# Shaping a nanobody against a DUF3509 protein

Target, a DUF3509 domain-containing protein from Pseudomonadaceae: MTTPITRNTAMRLASEAFVPYGCKVRSHEADDSFSLTVHDLQGQVVLSIENIQSTQYANPLRLAGVIGQARADLQRQGRNLDPWAMPFIPDPEVLPEAPPVY

Starting nanobody: QVQLVESGGGLVQAGGSLRLSCTASGYSISTFIMAWYRQAPGKERELVAAITPEGLLLYADSVKGRFTISRDNTKNTVSLQMDSLKPEDTAVYYCNAYWFDLYSDDEESFWGQGTQVTVSS

Here is the predicted structure of the unmutated complex.
Amino acid sequence: MTTPITRNTAMRLASEAFVPYGCKVRSHEADDSFSLTVHDLQGQVVLSIENIQSTQYANPLRLAGVIGQARADLQRQGRNLDPWAMPFIPDPEVLPEAPPVY
Amino acid sequence: QVQLVESGGGLVQAGGSLRLSCTASGYSISTFIMAWYRQAPGKERELVAAITPEGLLLYADSVKGRFTISRDNTKNTVSLQMDSLKPEDTAVYYCNAYWFDLYSDDEESFWGQGTQVTVSS
């Protein structure tokens, strides 16, 4: 089982994943979610992901997928991003729920 | 219907290497996060390595520097190169394909049957 990622940790990771472009993150306490926007060097928003909930960010694989897809979308626009990798998970003894039912 | 078939497991001496392979049938893995998990006797299943469709990598600390995950979308295959194997790497290794939609709650997850890796001292 992987260690669940907190909202604040997910926001910090996401904010660092799009350098050199600006990334703004906004928390929403009512439903434990956050949103992010990436903007170019002229301030224009070039990517927006709304309402990222705990079911999406607490799973390291899902968060890595969200960030990876967002980065790829920007790269397809011809934008160069600094290298970024998903941080290592410190508790490898924690597994996800049982495998899917057949 | 997606099926994942693992291969490459076996018995190896400590310090040796194995290469696991997982081939998908019935569906393209190009949009899936591909992962390897392992479960040793009496322990919970743990994430070992993952690779996103875009090539972003994740490794458990216990295998960093020794294991390498890779994918080949044209062969519909994900591989785990395991070097410098230790007895504590002994486990059943499972291939996992995980997909989710960025803008909805839709997700899918598929598992292989597992392949045994045994590392003797």
């Amino acid at each position: 089982m992987t260690t669940p990622i907190t909202r604040n940790t997910a926001m910090r990771l996401a904010s660092e994943a799009f350098v050199p472009y600006g990334c703004k993150v906004r928390s929403h306490e009512a439903d434990d979610s956050f949103s992010l926007t990436v903007h170019d060097l002229q301030g224009q928003v070039v990517l927006s992901i709304e309402n990222i909930q705990s079911t999406q960010y607490a799973n390291p694989l899902r968060l890595a997928g969200v960030i990876g897809q967002a980065r790829a979308d920007l790269q397809r626009q011809g934008r160069n991003l600094d290298p970024w990798a998903m941080p290592f998970i410190p508790d490898p003894e924690v597994l996800p729920e049982a495998p899917p039912v057949y | 219907q997606v099926q994942l078939v693992e291969s490459g497991g076996g018995l190896v001496q400590a310090g040796g290497s194995l290469r696991l392979s997982c081939t998908a049938s019935g569906y393209s893995i190009s949009t899936f996060i591909m992962a390897w998990y392992r479960q040793a006797p009496g322990k919970e299943r743990e994430l070992v390595a993952a690779i996103t469709p875009e090539g972003l990598l994740l490794y458990a600390d216990s295998v960093k520097g020794r294991f390498t995950i890779s994918r080949d979308n044209t062969k519909n295959t994900v591989s785990l190169q395991m070097d410098s194997l230790k007895p504590e790497d002994t486990a059943v290794y499972y291939c996992n394909a995980y997909w989710f939609d960025l803008y909805s709650d839709d997700e899918e997850s598929f598992w292989g049957q597992g392949t045994q890796v045994t590392v003797s001292s």

The site spans a helical stretch of the target from Thr55 to Ala72, a strand from Met86 to Phe88, nearby loops and the N-terminus. All structures and binding outcomes here are computed, with no experiment behind them.

Numbering runs sequentially along each chain, without an antibody scheme. Each round mutates the baseline, the best design so far.

## Round 1

The starting nanobody has no reliable pose, so its contacts are unknown. How does p.Ile33Val + p.Glu54Gly, in CDR1 and CDR2, change predicted affinity?

Result: It probably lowers it. Both side chains shrink and the pose stays uncertain, so neither mutation can be singled out.

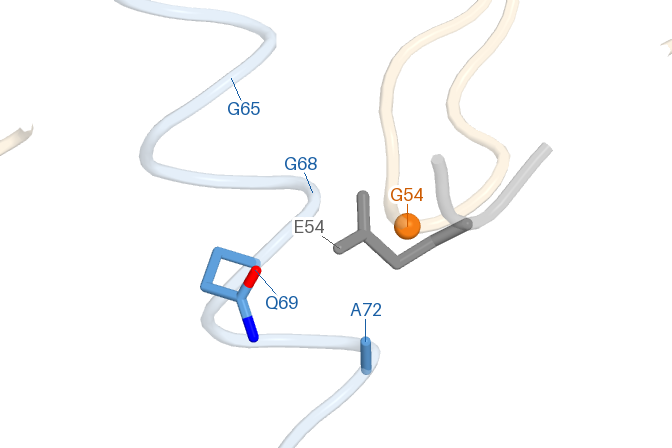
The p.Glu54Gly mutation near target Gly65, Gly68, Gln69 and Ala72, with the old side chain gray, the new orange and target residues blue. Each close-up shows one of several predicted models, with close polar atoms joined by dashes; the text follows the consensus of the predictions, so the two can differ.

## Round 2

Judge p.Ala50Tyr, which puts a ring at a small CDR2 position with no known partner. Does predicted binding drop?

Result: Yes, it drops. Tyrosine may need too much room, but there is no trustworthy pose to check.

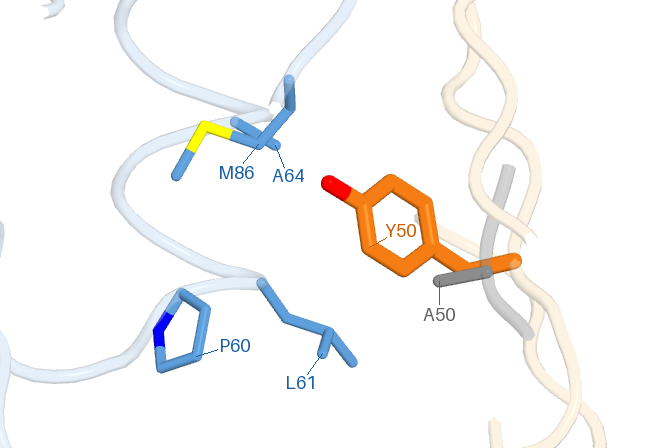
The p.Ala50Tyr mutation near target Pro60, Leu61, Ala64 and Met86.

## Round 3

Two more CDR2 residues with unknown contacts change in p.Leu56Pro + p.Tyr59Phe. Is this variant tighter or looser than the baseline in the model?

Result: Looser, as modelled. Proline restricts the backbone and phenylalanine lacks the hydroxyl, but the unresolved pose cannot show which matters.

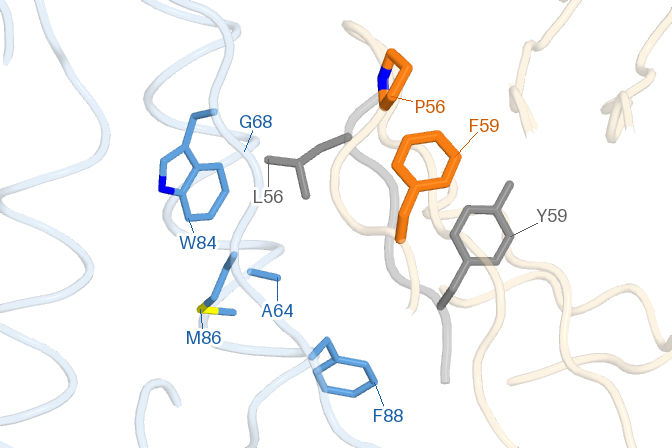
The p.Leu56Pro + p.Tyr59Phe pair near target Ala64, Gly68, Trp84, Met86 and Phe88.

## Round 4

Could p.Glu54Gln + p.Leu56Asn, which places two neutral amides in CDR2, weaken the predicted interaction?

Result: Yes, it likely does, and no clear pose emerges. Both variants that replace Leu56 lose ground, hinting that its hydrophobic bulk helps, though each carries another mutation.

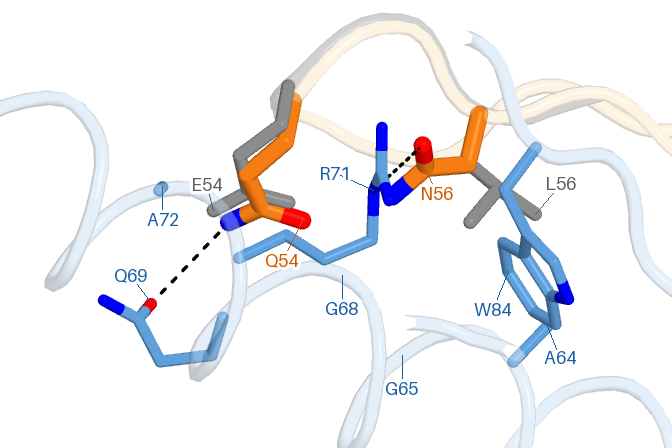
The p.Glu54Gln + p.Leu56Asn pair near target Ala64, Gly68, Gln69 and Trp84.

## Round 5

In CDR3, where contacts are also unknown, p.Leu102Phe + p.Glu107Tyr adds two aromatic rings. How does predicted affinity change?

Result: It probably falls. The placement remains too uncertain to explain why, and the starting design remains the baseline.

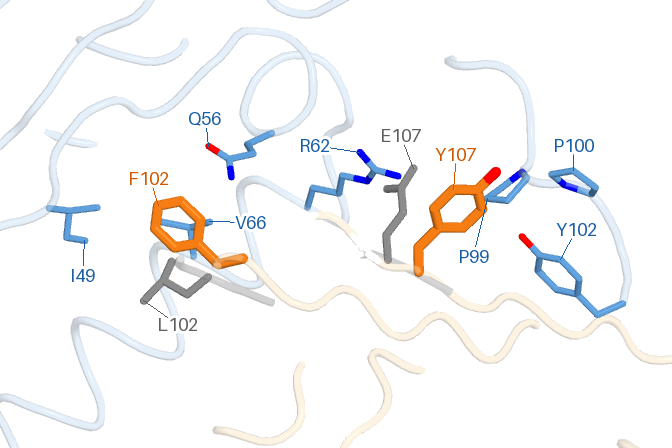
The p.Leu102Phe + p.Glu107Tyr pair near target Ile49, Gln56, Arg62 and Val66.

## Round 6

Judge p.Leu102Lys + p.Glu107Asp, which adds a positive charge and shortens an acid at the same positions. Does predicted binding drop?

Result: No, it climbs, and this pair enters the baseline. A pose now emerges, with binder Lys102 grazing target Gln69 and binder Asp107 grazing target Arg62. An acid near arginine is plausibly favorable, but these light contacts cannot apportion the credit.

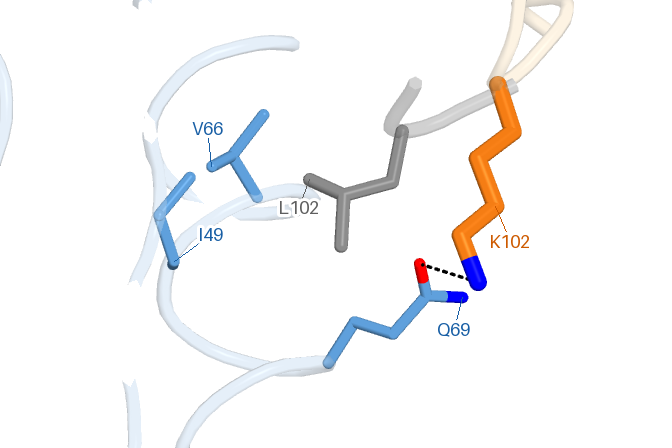
The p.Leu102Lys mutation near target Ile49, Val66 and Gln69.

## Round 7

Binder Asp105, in CDR3, rests against target Thr55 and hydrogen-bonds to it. Is p.Asp105His modelled as tighter or looser?

Result: Looser, by prediction. Histidine finds no lasting partner, and the backbone hydrogen bond between binder Asp101 and target Arg62 disappears. The ring probably fails to replace the interactions it disrupts.

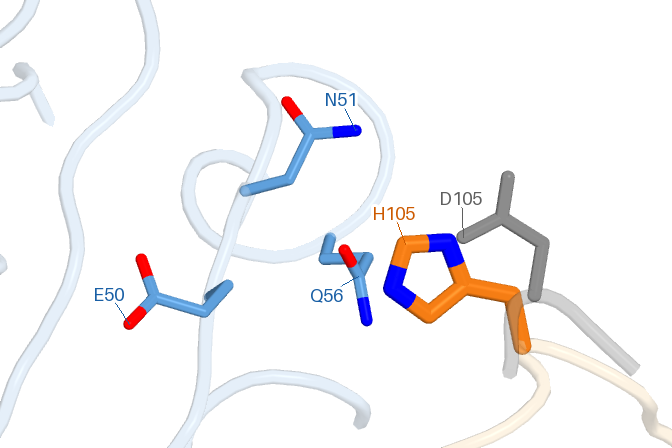
The p.Asp105His mutation near target Glu50, Asn51 and Gln56, with the old binder laid onto the new pose.

## Round 8

Binder Phe100, in CDR3, lies against target Arg62, Gly65 and Val66. Could p.Phe100Gly weaken the predicted interaction?

Result: Yes, it likely does. Glycine only brushes Arg62, and binder Asp105 loses its hydrogen bond to target Thr55. The ring probably both covers the helix and steadies the loop.

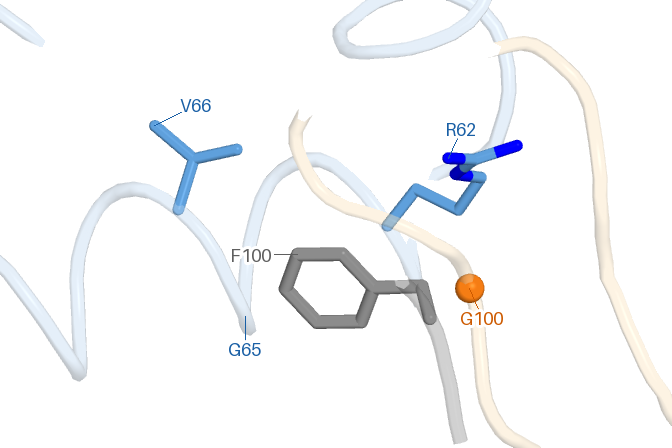
The p.Phe100Gly mutation near target Arg62, Gly65 and Val66.

## Round 9

Binder Tyr103, in CDR3, makes no persistent contact with the target. How does p.Tyr103Glu change predicted affinity?

Result: It probably raises it greatly, and the mutation joins the baseline. Glutamate makes no persistent contact either, but the pose shifts. Binder Tyr59 and Asp61 gain backbone-to-backbone hydrogen bonds with target Met86 and Phe88, respectively, and binder Tyr98 hydrogen-bonds to target Arg62.

Meanwhile, the backbones of binder Asp101 and Ser104 release Arg62, and binder Asp105 releases target Thr55. The benefit seems indirect, perhaps through loop shape or charge favoring a pose that pairs CDR2 with the target strand.

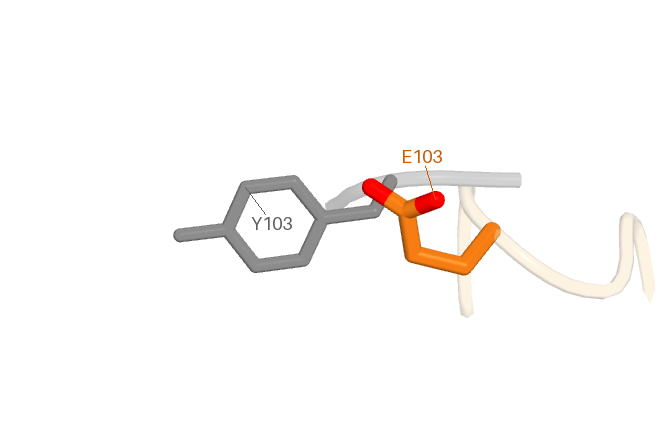
The p.Tyr103Glu mutation, with no target residue close enough to draw.

## Round 10

Binder Asp107 now forms a salt bridge with target Arg62. Judge p.Asp107Thr: does predicted binding drop?

Result: Yes, it drops sharply, and the model can no longer place the binder reliably. Threonine is uncharged and branched near the backbone, so lost attraction or an altered loop could be responsible.

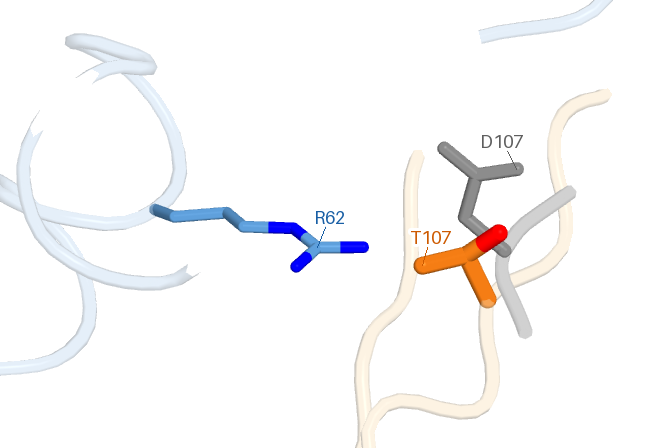
The p.Asp107Thr mutation beside target Arg62.

## Round 11

Binder Leu57, in CDR2, shares a backbone hydrogen bond with target Met86. Is p.Leu57Ile modelled as tighter or looser?

Result: Much looser, by prediction. That bond survives, but the pose shifts. Binder Tyr59 loses its backbone bonds to target Met86 and Phe88, and binder Asp61 loses its bond to Phe88. New packing of binder Phe100 on target Gln56 does not compensate. Even an isomer can apparently upset the strand alignment, though the contacts do not show how.

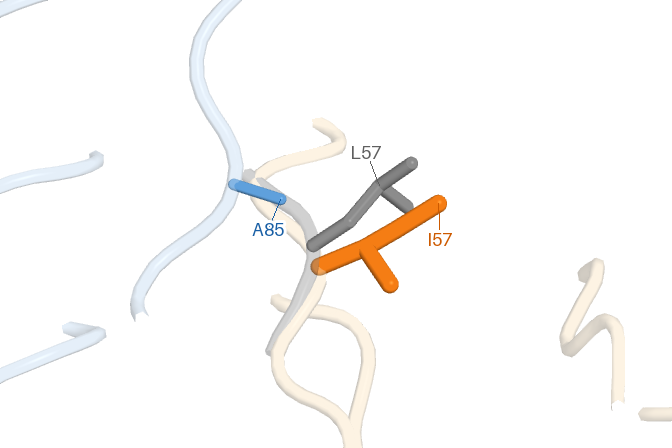
The p.Leu57Ile mutation near target Ala85.

## Round 12

In CDR3, Asn96 skims target Leu61, while Tyr98 lies against target Leu61 and Arg62 and hydrogen-bonds to the arginine. Could p.Asn96Gly + p.Tyr98Leu weaken the predicted interaction?

Result: Yes, likely by a wide margin, and the pose becomes uncertain. Losing tyrosine's ring and hydroxyl is a plausible cause, but glycine's flexibility may contribute.

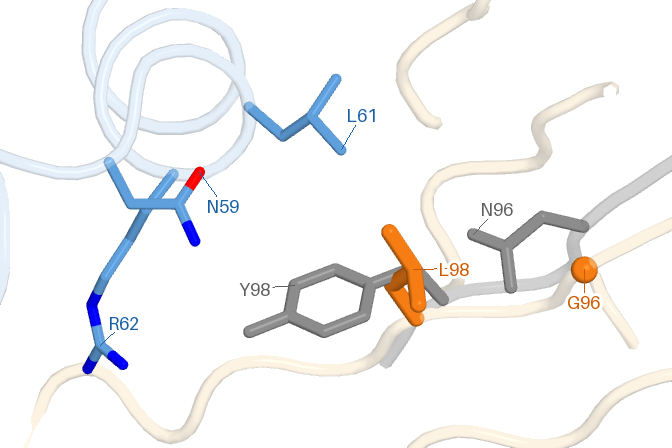
The p.Asn96Gly + p.Tyr98Leu pair near target Asn59, Leu61 and Arg62.

## Round 13

Binder Leu58, in CDR2, nestles against target Pro60, Met86 and Phe88, while Tyr98 holds the contacts just described. How does p.Leu58Pro + p.Tyr98Trp change predicted affinity?

Result: It probably lowers it greatly, leaving no dependable pose. Proline could distort the pairing strand, and tryptophan is bulkier than tyrosine and lacks its hydroxyl. Either might be responsible.

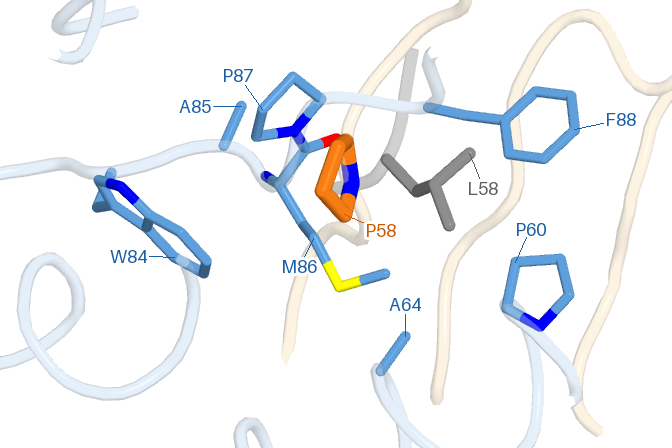
The p.Leu58Pro mutation, laid onto the earlier pose near target Pro60, Met86 and Phe88.

## Round 14

Binder Ile33 presses on target Leu61, and binder Leu57 bonds through its backbone to target Met86. Judge p.Ile33Leu + p.Leu57Tyr: does predicted binding drop?

Result: Yes, steeply, and the pose is unresolved. Round 11 makes position 57 a suspect, but reshaping the contact with Leu61 may also matter.

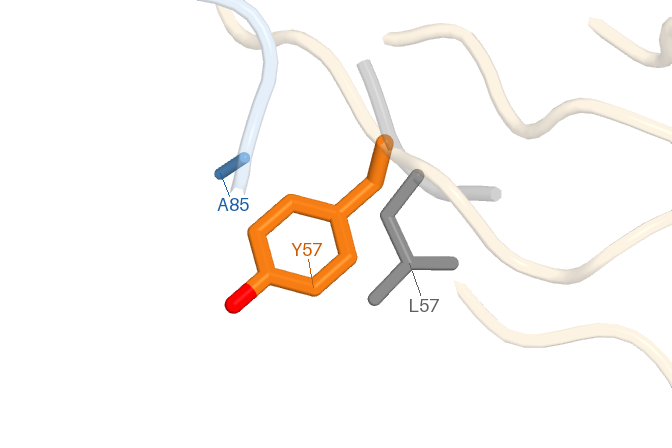
The p.Leu57Tyr mutation near target Ala85.

## Round 15

The p.Leu58Gly mutation removes the side chain resting on target Pro60, Met86 and Phe88. Is the variant modelled as tighter or looser?

Result: Tighter, by prediction, and it becomes the baseline. Glycine only grazes Met86 and Phe88, and binder Asp61 loses its backbone bond to Phe88. However, binder Ala35 now packs against target Leu61, and binder Ala50 against Phe88. Removing leucine may let the surrounding surfaces settle closer together.

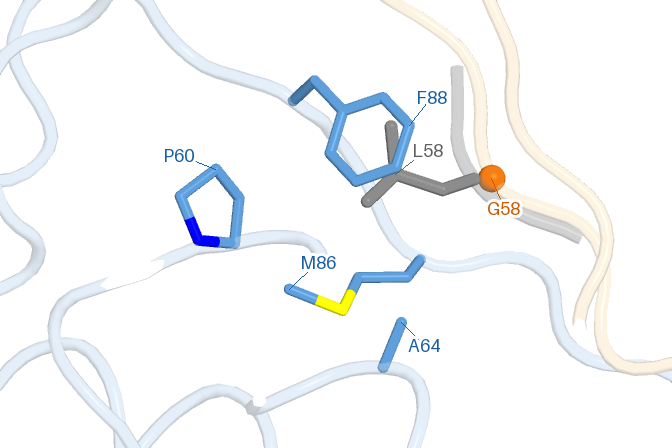
The p.Leu58Gly mutation near target Pro60, Ala64, Met86 and Phe88.

## Round 16

In this baseline, binder Asp105 forms a salt bridge with target Arg62. Could p.Asp105Ile weaken the predicted interaction?

Result: Unlikely; it should stay similar, and the baseline keeps aspartate. Isoleucine leans on target Thr55, and the backbones of binder residues 101, 104 and 105 hydrogen-bond to Arg62. Binder Tyr98 switches its hydrogen bond from Arg62 to target Asn59, and binder Asp107 also loses its salt bridge.

The new contacts apparently offset the losses, something histidine did not achieve in an earlier pose. Salt bridges thus seem to be only one way of holding Arg62.

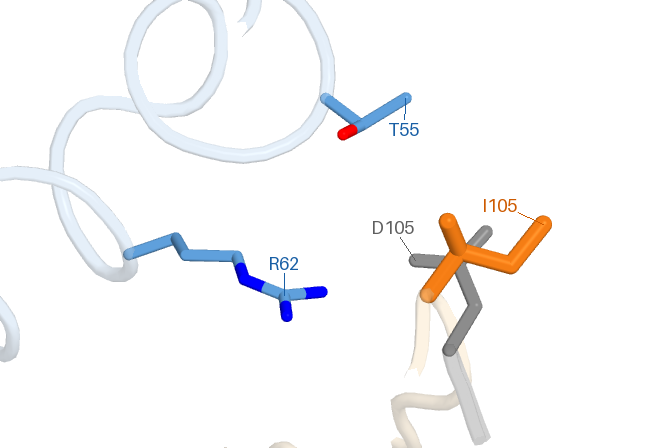
The p.Asp105Ile mutation near target Thr55 and Arg62.

## Round 17

Binder Asn96 makes only glancing contact with target Leu61. How does p.Asn96Leu change predicted affinity?

Result: It probably leaves it about unchanged, so the baseline stands. Leucine touches Leu61 just as lightly, and binder Ala35 loses its packing there. The added hydrophobicity seems to find little to cover.

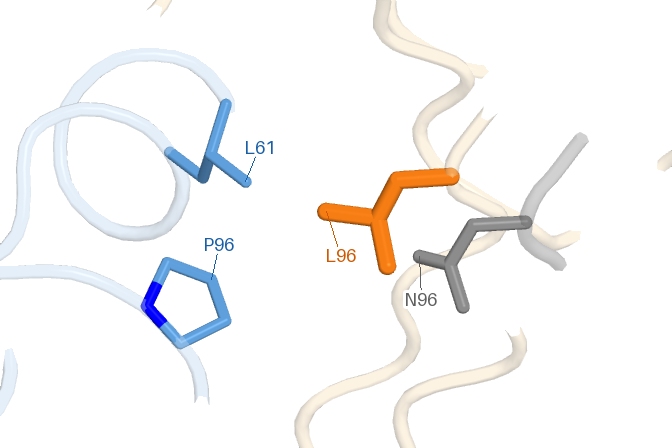
The p.Asn96Leu mutation near target Leu61 and Pro96.

## What this target wants

The best design carries p.Leu58Gly + p.Leu102Lys + p.Tyr103Glu + p.Glu107Asp. It has a confident modelled interface and is predicted to bind far better than the start.

Final nanobody: QVQLVESGGGLVQAGGSLRLSCTASGYSISTFIMAWYRQAPGKERELVAAITPEGLLGYADSVKGRFTISRDNTKNTVSLQMDSLKPEDTAVYYCNAYWFDKESDDDESFWGQGTQVTVSS

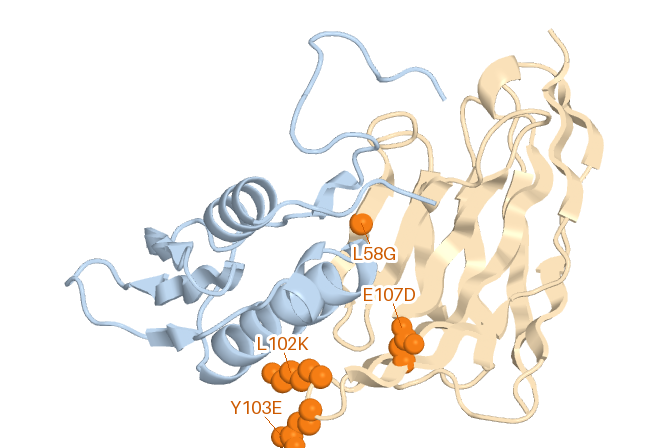
The final complex, with the target pale blue, the binder pale orange and side chains that differ from the start as orange spheres.

The predictions favor backbone pairing with the target strand: binder Leu57 bonds to Met86, and binder Tyr59 to Met86 and Phe88. Between them, glycine does better than leucine at position 58. Binder Arg45 adds a backbone bond to target Met1, against which binder Glu44 packs.

Hydrophobic side chains cover the target's nonpolar surface. Binder Ile33, Ala35, Leu47 and Tyr98 meet target Leu61, while binder Leu47 and Ala50 meet target Phe88. Binder Leu56 lies against target Ala64, Ile67, Gly68 and Trp84, with binder Thr52 and Glu54 also on the helix.

Around target Arg62, the predictions favor the binder's aromatic Tyr98 and Phe100 and acidic Asp107. Position 105 accepts aspartate or isoleucine, and position 96 asparagine or leucine. Glutamate is preferred to tyrosine at 103, even without direct contact.

The predictions argue against tyrosine at 50, isoleucine at 57, glycine at 100, histidine at 105 and threonine at 107, each judged in the baseline of its round. Proline in CDR2 and replacements of Ile33, Glu54, Leu56 or Tyr98 also warrant caution, although that evidence comes only from paired mutations.